A minibinder against a DUF4375 domain-containing protein from Paenibacillus

The surface covered by this binder is a mostly helical face of the target, a DUF4375 domain-containing protein from a Paenibacillus species. Its middle is greasy and aromatic, with charged and polar side chains around that center. Every structure and every verdict on binding below came from computation; nothing was measured at the bench.

Target sequence: MELTLNKRKHLLLDYINMNLPSEARAIFEQHVQNDQAAIQVYWQWKGLTLEAYMLMINGIHPVSDAGYSLGKRWDSFVRYATKEKQEMREAYRISYEEKEHWPEEDRFLTEYCEHFIEEAHRHFLESEAEGA
Starting binder, 93 residues: SREEEIQKFEKEYKKFLKDIVKDIRGNPKDKKIKKELSKEYLEQMENFSEAIKQILDEEEAEEFVEITEEYREILEELVYESEEEEEEERRRR

Structure prediction before any mutation:
């Protein structure tokens, strides 16, 4: 995301750290010390969210085979992005609460798709629990 | 309308693919890293294509392929270039 990151004047860390508490900012700085990892988090998020958008505008239900596939990959993405740490999960949640400062396209996609993705993710988790 | 939303999606997806290719080409100097990033995104593109092709009509699917083809080819070339370099290194051993 060179073009998008450069428009924000810095790497993903500066974008995430805008208006964040010092504690959350410190956690992101540890996580983003590898620029490649930060860029991969954004790429995975954007790709999954664009997929959700396309499914929604075509009337595909999140409780479906396509929703299961999306939910499975979303679950893997969340594990990767948060490093399975509660403090990281909370830092991403705080970033979401400040989404009015995100680029307009990213904010729109998140707001439009969040309930679909949540249902698709829950569908995956429930399906796995029943299979167990 | 569905047609307007699809056009909006295609514009955003094309911009996203363009940014990915630009970042891969310009970011890491290590061809192994470029290869891994390119392979990872080729896999994501394939998963996405499989999900979308089932819901697009014939004309929409052809347009989607036209939009993505250039970027898929660039990513495949990046993978191929790295694999040739690795093969040459292996032969020198």
């Amino acid at each position: 995301m060179e073009l998008t990151l450069n428009k924000r004047k810095h790497l993903l860390l500066d974008y995430i750290n805008m208006n964040l508490p010092s504690e959350a900012r410190a956690i992101f700085e540890q996580h983003v010390q590898n620029d490649q990892a930060a860029i991969q988090v954004y790429w995975q998020w954007k790709g999954l969210t664009l997929e959700a958008y396309m499914l929604m505008i075509n009337g595909i239900h999140p409780v479906s085979d396509a929703g299961y596939s999306l939910g499975k990959r979303w679950d893997s993405f969340v594990r990767y992005a948060t490093k399975e740490k509660q403090e990281m999960r909370e830092a991403y949640r705080i970033s979401y609460e400040e989404k009015e400062h995100w680029p307009e396209e990213d904010r729109f996609l998140t707001e439009y798709c969040e309930h679909f993705i949540e249902e698709a993710h829950r569908h995956f988790l429930e399906s796995e629990a029943e299979g167990a | 309308s569905r047609e307007e939303e699809i056009q909006k999606f295609e514009k955003e997806y094309k911009k996203f693919l363009k940014d990915i290719v630009k970042d891969i080409r310009g970011n890491p100097k290590d061809k192994k890293i470029k290869k891994e990033l390119s392979k990872e995104y080729l896999e994501q593109m394939e998963n996405f294509s499989e999900a979308i092709k089932q819901i697009l009509d014939e004309e929409e699917a052809e347009e989607f392929v036209e939009i993505t083809e250039e970027y898929r080819e660039i990513l495949e070339e990046l993978v191929y270039e790295s694999e040739e370099e690795e093969e040459e290194e292996r032969r020198r051993r």

On the target, Leu50, Tyr53 and Met54 formed the center of the site, with Trp43 to one side and Leu55, Ile57 and Asn58 to the other. Lys46, Glu51 and Glu105 supplied charge. The starting binder met this face with two helices. From helix 1, its Phe9 packed on target Leu50, Tyr53 and Met54, its Phe16 on Trp43, Lys46, Gly47 and Leu50, and its Arg2 hydrogen-bonded to Asn58. From helix 2, its Phe48 and Ile52 covered Met54, and its Ile55 lay against Leu55, Asn58 and Ile60. This design served as the reference at the outset.

The first variant carried I55L, at the end of binder helix 2. The replacement appeared beneficial to predicted binding, by a plain margin, and became the new reference. Ile55 had packed on target Leu55, Asn58 and Ile60; Leu55 packed on Met54, Leu55 and Asn58, in a shifted overall pose. Both side chains are greasy and equal in size, so the gain probably came from leucine's different shape, which reached Met54.

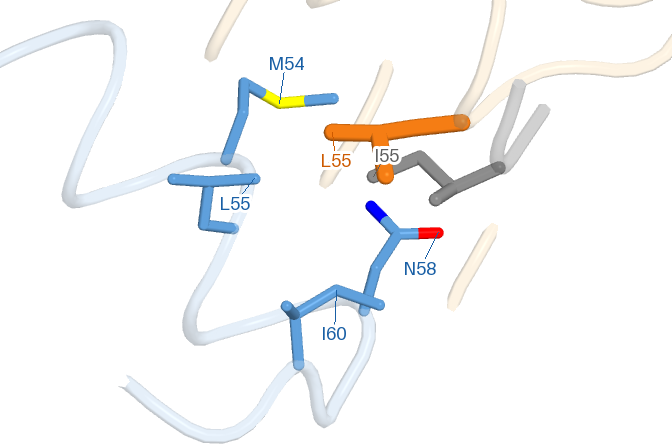
I55L, with the old side chain in gray, the new one in orange and target residues Met54, Leu55, Asn58 and Ile60 in blue. Only one of the repeated predictions is pictured each time, with dashes for its possible hydrogen bonds; some don't hold up in repeat predictions, and the text doesn't count them.

The binder was next changed by I52S + L55V, about one turn apart on helix 2. What followed for predicted binding was impairment. In the reference, Ile52 packed on target Met54, and Leu55 on Met54, Leu55 and Asn58. The model could not place the variant reliably. Serine is small and polar and valine is shorter than leucine, so a loss of greasy contact around Met54 is the likely reason, though the two replacements cannot be separated.

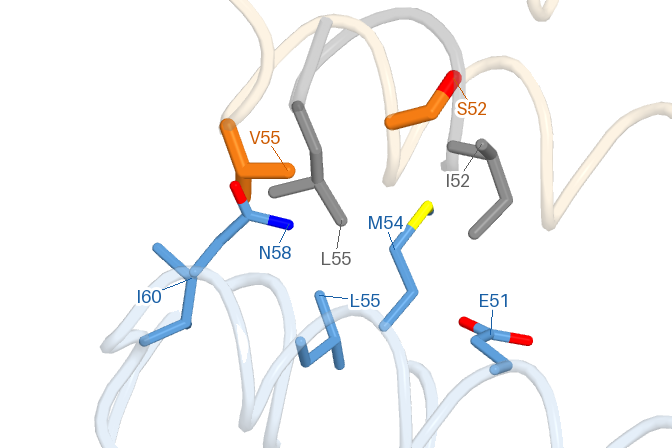
L55V and I52S beside target residues Glu51, Met54, Leu55, Asn58 and Ile60.

Then came E5K, near the start of helix 1, with predicted binding called unchanged relative to the reference. Glu5 had packed on target Ile57. Lys5 still did, and it added a backbone hydrogen bond to Tyr53 and a side-chain hydrogen bond to Tyr112. Elsewhere, binder Glu12 gained a salt bridge with Lys46 and Asp19 packed on Trp43, while Ile52 lost its packing on Met54. The gains and the loss may have offset each other.

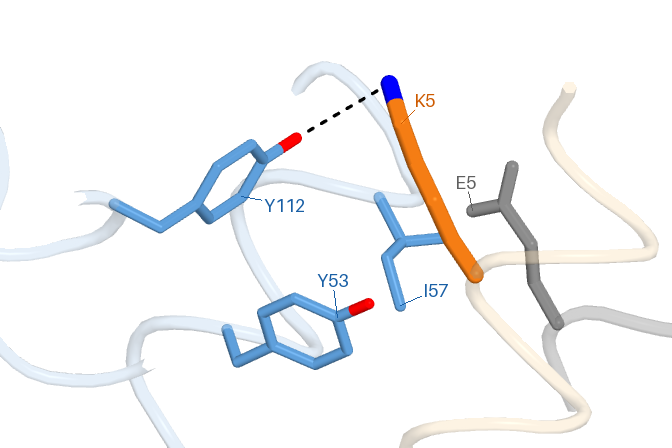
E5K beside target residues Tyr53, Ile57 and Tyr112.

From what the model said, F9M + F16P, both on helix 1, likely diminished binding, and by a large margin. Phe9 had packed on target Leu50, Tyr53 and Met54, and Phe16 on Trp43, Lys46, Gly47 and Leu50. No dependable pose came back for the variant. Proline disrupts helices, and here it also removed an aromatic ring, so F16P is an obvious suspect, but the contribution of F9M remains unknown.

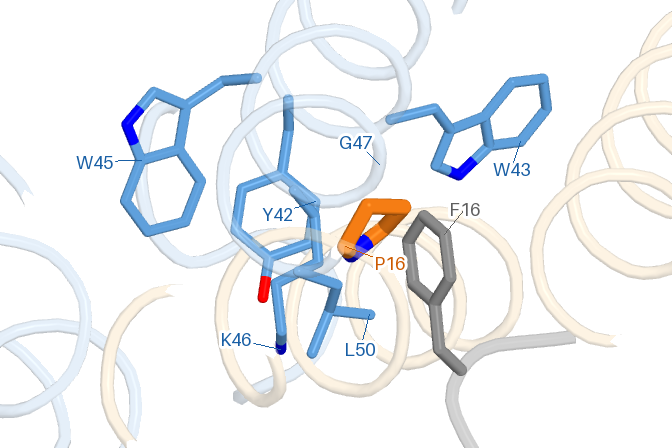
F16P, laid onto the earlier design's pose, beside target residues Tyr42, Trp43, Trp45, Lys46, Gly47 and Leu50.

With F9Y + E40W, the predicted direction of binding to the target was steeply downward. Phe9 was the helix 1 side chain resting on target Leu50, Tyr53 and Met54; Glu40, on helix 2, hydrogen-bonded to target Gln40. The variant's placement was too uncertain to read contacts from. Tyrosine would bring a polar hydroxyl to a greasy area, and tryptophan lacks glutamate's charge. Either change, or both, could have been responsible.

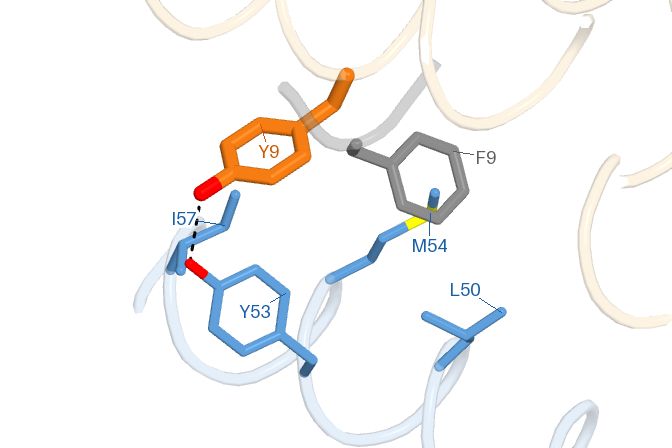
F9Y beside target residues Leu50, Tyr53, Met54 and Ile57.

The pair Q44F + F48L, one turn apart on helix 2, appeared strongly detrimental to predicted binding. Gln44 had only grazed the target's own Gln44, whereas Phe48 packed on Leu50 and Glu51. Once more the model offered no reliable arrangement. A bulky, greasy ring at 44 may have suited its polar neighbor poorly, but the pair does not say which replacement mattered.

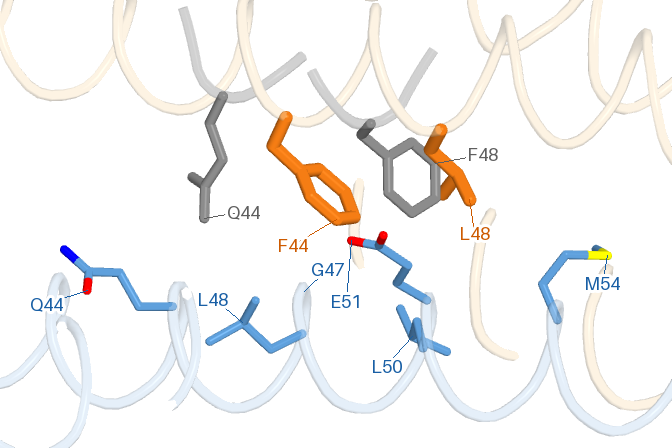
F48L and Q44F beside target residues Gln44, Gly47, Leu48, Leu50, Glu51 and Met54.

The binder was then changed by L42I alone, in helix 2. What followed for predicted binding was severe impairment. Leu42 had made no lasting contact with the target, and the variant had no trustworthy pose, so the interface does not explain the result.

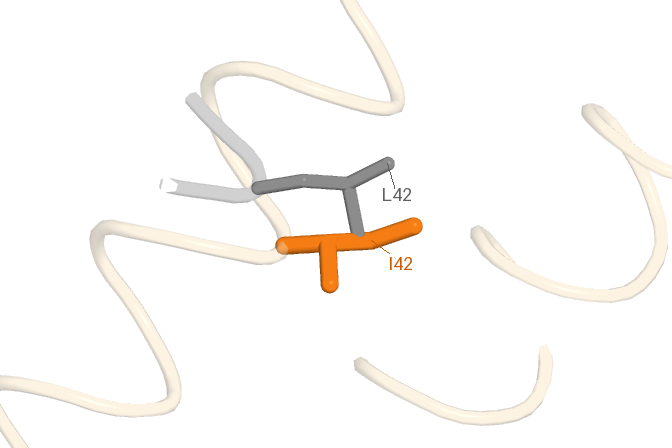
L42I, with no target residue close enough to be drawn.

For E12N, midway along helix 1, predicted binding was called weakened relative to the reference. Glu12 had done little more than brush target Leu50. The variant could not be placed with confidence. Asparagine removes the negative charge but stays polar, so it probably offered little to a greasy neighbor.

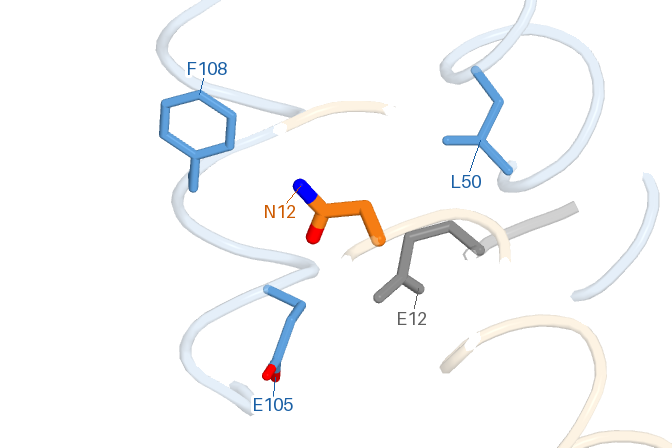
E12N beside target residues Leu50, Glu105 and Phe108.

From what the model said, I20Y, farther along helix 1, likely diminished binding. Ile20 had packed on target Trp43, and the variant gave no settled pose. Two aromatic side chains can pair well in principle, but tyrosine is much larger than isoleucine, and this spot may have lacked room for it.

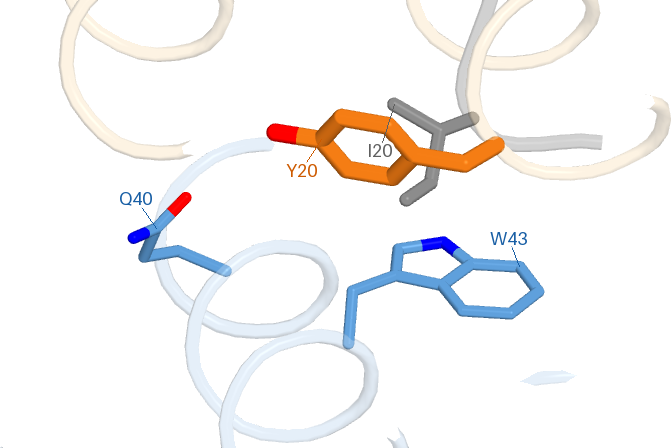
I20Y beside target residues Gln40 and Trp43.

Next was D19N + L55D, pairing helix 1 with the end of helix 2; the predicted direction for binding was sharply downward. Asp19 had no steady target contact, whereas Leu55 packed on target Met54, Leu55 and Asn58. The model found no firm placement for the variant. A charged aspartate against Met54 and Leu55 is a poor chemical match and the more likely cause, although D19N was not tested separately.

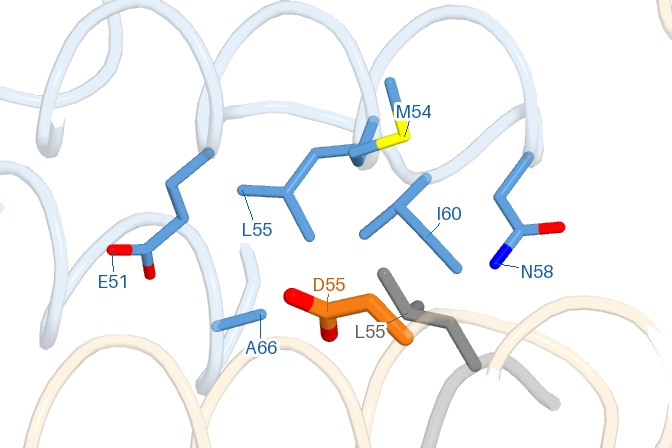
L55D beside target residues Glu51, Met54, Leu55, Asn58, Ile60 and Ala66.

K22L + D23L, adjacent replacements near the end of helix 1, appeared highly detrimental to predicted binding. Lys22 had no steady contact with the target; Asp23 packed on His10, Ile39 and Trp43. No pose of the variant was dependable. Leucine is bulkier than aspartate and may have crowded position 23, but the pair leaves each replacement's share unresolved.

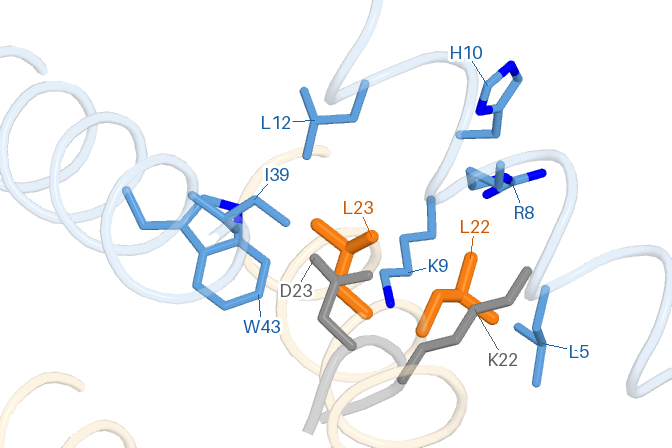
D23L and K22L beside target residues Leu5, Arg8, Lys9, His10, Leu12, Ile39 and Trp43.

The binder was changed by R2F, at the very start of helix 1. What followed for predicted binding was a large impairment. Arg2 had hydrogen-bonded to target Asn58, and the model did not settle on a position for the variant. Phenylalanine's side chain cannot form that hydrogen bond, so the loss of this polar link is the simplest explanation.

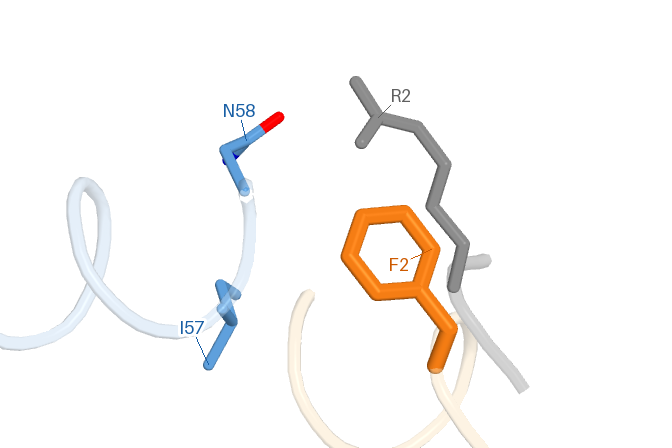
R2F, laid onto the earlier design's pose, beside target residues Ile57 and Asn58.

With K22M + L37V, predicted binding was called weakened relative to the reference. Lys22, on helix 1, had no steady target contact. Leu37, on helix 2, packed on target Gln36, Gln40 and Trp43. The variant's pose was again unreliable. Valine is shorter than leucine and may have covered less of this surface, but the methionine at 22 could also have contributed.

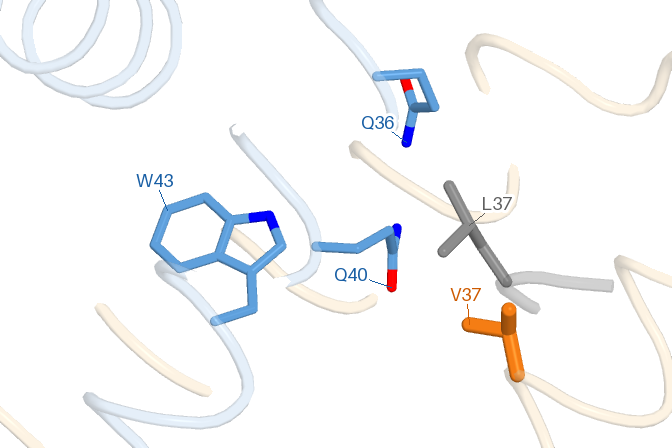
L37V beside target residues Gln36, Gln40 and Trp43.

From what the model said, I6V + D23A, both on helix 1, likely enhanced binding, and by a large margin; the variant became the reference. Position 6 went from no steady contact to a light touch on target Ile57. Asp23 had packed on His10, Ile39 and Trp43, while Ala23 kept only Ile39. Binder Glu5 gained a backbone hydrogen bond to Tyr53, Glu12 a salt bridge with Lys46, and Phe16 packing on Tyr42. Lost were Lys15's salt bridge with Glu105, Glu40's hydrogen bond to Gln40 and Phe48's packing on Leu50. A small, uncharged side chain may have suited the spot beside Ile39, but the credit cannot be divided between the replacements.

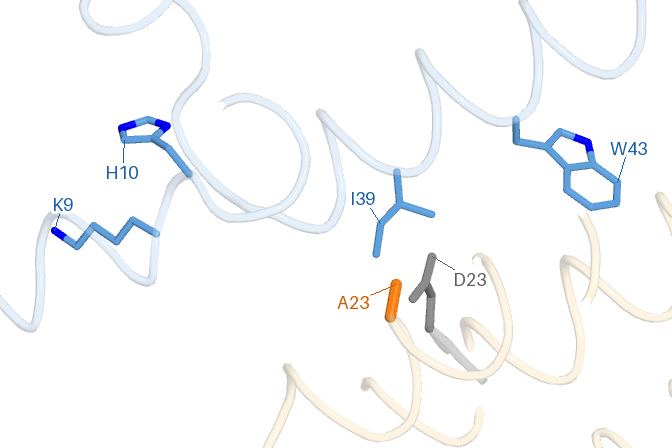
D23A beside target residues Lys9, His10, Ile39 and Trp43.

For E5S + F9I, one turn apart on helix 1, the predicted direction of binding was steeply downward. Glu5 had packed on target Ile57 while its backbone hydrogen-bonded to Tyr53; Phe9 still covered Leu50, Tyr53 and Met54. The variant yielded no pose worth interpreting. Both new side chains are smaller, so lost coverage is a fair inference, without a verdict on either one.

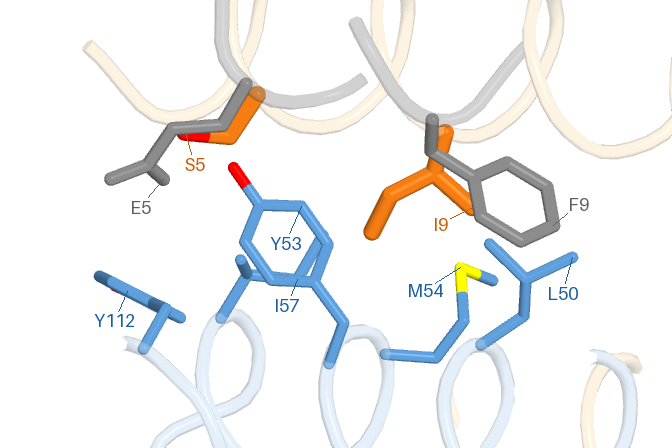
F9I and E5S beside target residues Leu50, Tyr53, Met54, Ile57 and Tyr112.

Y13L, in the middle of helix 1, appeared strongly detrimental to predicted binding. Residue 13 skimmed target Leu50 both before and after, but the binder as a whole shifted. Phe16 lost its packing on Tyr42, and Asp19 its hydrogen bond to the same residue. Glu5 gained a hydrogen bond to Tyr112, and Lys15 a salt bridge with Glu105. Position 13's own contacts do not explain so large a drop.

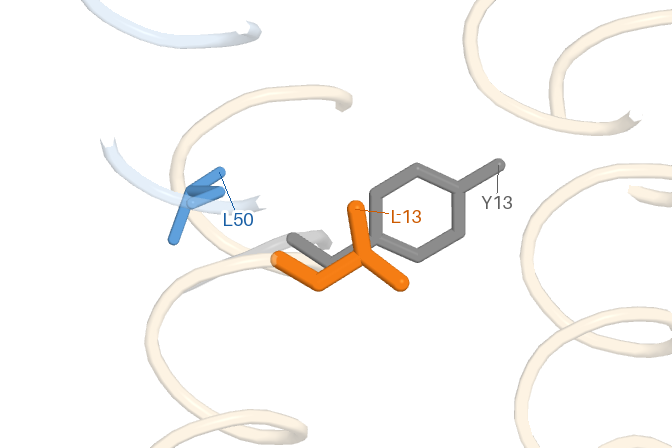
Y13L beside target residue Leu50.

The binder was changed by L37N + Y41W, one turn apart on helix 2. What followed for predicted binding was severe impairment. Leu37 had packed on target Gln36; Tyr41 packed on Ile39 and Trp43 and hydrogen-bonded to Gln40. No confident arrangement emerged for the variant. Asparagine gave up greasy surface and tryptophan is bulkier than tyrosine, so either could have disturbed this edge of the interface.

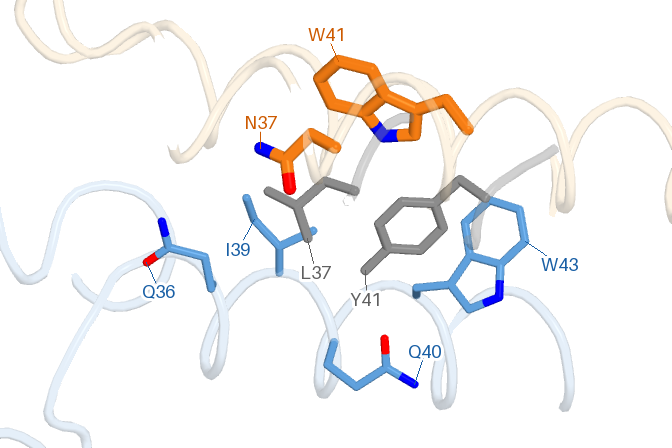
Y41W and L37N, laid onto the earlier design's pose, beside target residues Gln36, Ile39, Gln40 and Trp43.

For E12L + A51N, one replacement on each helix, predicted binding was called improved relative to the reference, by a plain margin, and the variant replaced it. Glu12 had formed a salt bridge with target Lys46 but also sat near Glu105, a like charge, while packing on Glu105 and Leu109. Leu12 packed on Glu105, Phe108 and Leu109. Asn51 packed on Glu51, where Ala51 had no steady contact. Lys15 regained its salt bridge with Glu105, while Tyr41 lost its contacts with Ile39 and Gln40. Greasy contact between Leu12 and its neighbors Phe108 and Leu109 probably helped, though A51N may share the credit.

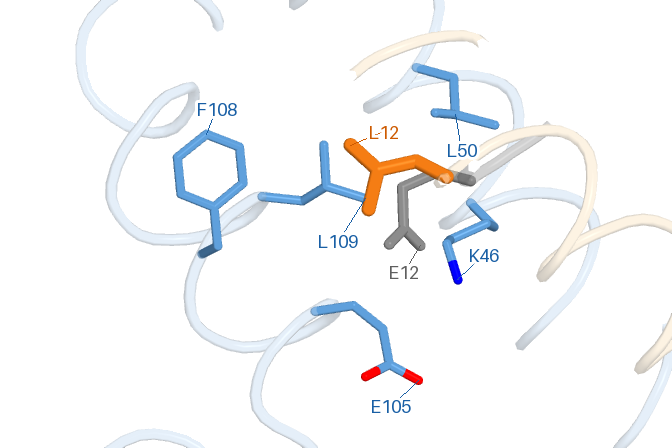
E12L beside target residues Lys46, Leu50, Glu105, Phe108 and Leu109.

From what the model said, N27Q + F48L likely had no effect on binding. Asn27, in the loop between the helices, had barely met target Asp35; Gln27 touched Asp35 and Ile39 just as lightly. Phe48 had packed on Gly47 and Leu50, and Leu48 kept only Gly47. Asn51 gained a hydrogen bond to Glu51, while Ile52 lost its packing on Met54. These small exchanges may have balanced out.

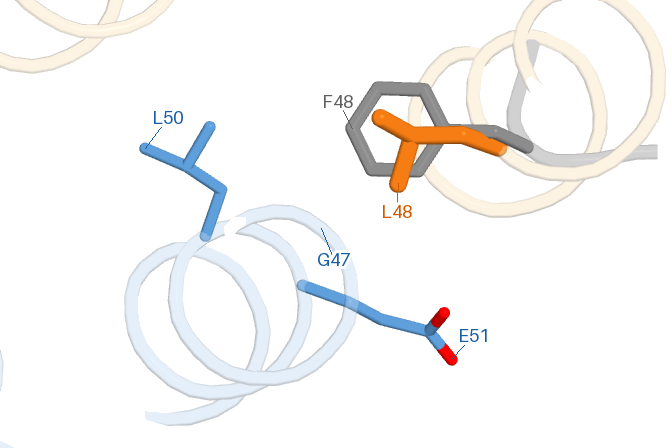
F48L beside target residues Gly47, Leu50 and Glu51.

The best design overall was therefore the variant with E12L + A51N, which also carried I55L, I6V and D23A. Its predicted binding was far better than that of the starting binder, and its modelled interface was confident.

Final binder sequence: SREEEVQKFEKLYKKFLKDIVKAIRGNPKDKKIKKELSKEYLEQMENFSENIKQLLDEEEAEEFVEITEEYREILEELVYESEEEEEEERRRR

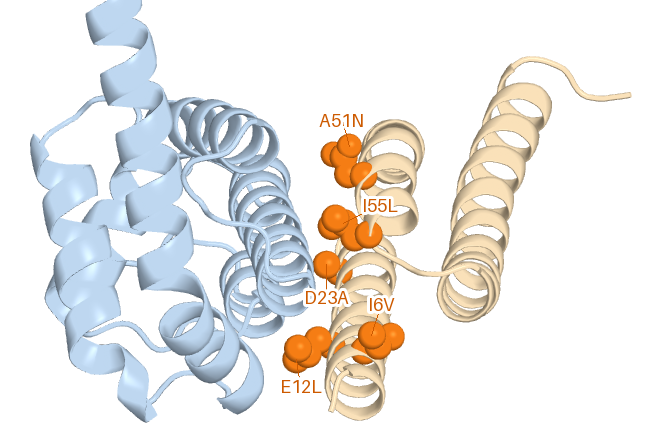
The whole final complex, with the target in pale blue, the binder in pale orange and the side chains that differ from the start shown as orange spheres.

What this target wants, as far as the predictions go, is a greasy ridge with selected polar links around it. On binder helix 1, they favor phenylalanine at 9, over target Leu50, Tyr53 and Met54; methionine, tyrosine and isoleucine there all accompanied large losses, though always with a second replacement. Phenylalanine at 16 served the Tyr42 and Trp43 side, and proline there is best avoided, with the same caveat. Position 12 seems to favor leucine, near Phe108 and Leu109, although it arrived together with A51N; asparagine alone was worse than glutamate. Position 20 favors isoleucine over tyrosine.

On helix 2, position 55 favors leucine against Met54 and Leu55: isoleucine was weaker, and variants with valine or aspartate there also fell, each alongside another change. Leucine at 37 and tyrosine at 41 look worth keeping, with less certainty. Position 48 accepted leucine in the final background, so the earlier failure with Q44F may owe more to position 44 or to the background.

Among the polar links, Arg2 to Asn58 is the one to protect, while position 5 accepted lysine as well as glutamate. At 23, small alanine came with a large gain and bulky leucine with a large loss, but both had partners. Finally, Tyr13 and Leu42 touched the target little or not at all, yet changing either was predicted to be costly. The predictions favor leaving such residues alone, even where the contacts offer no reason.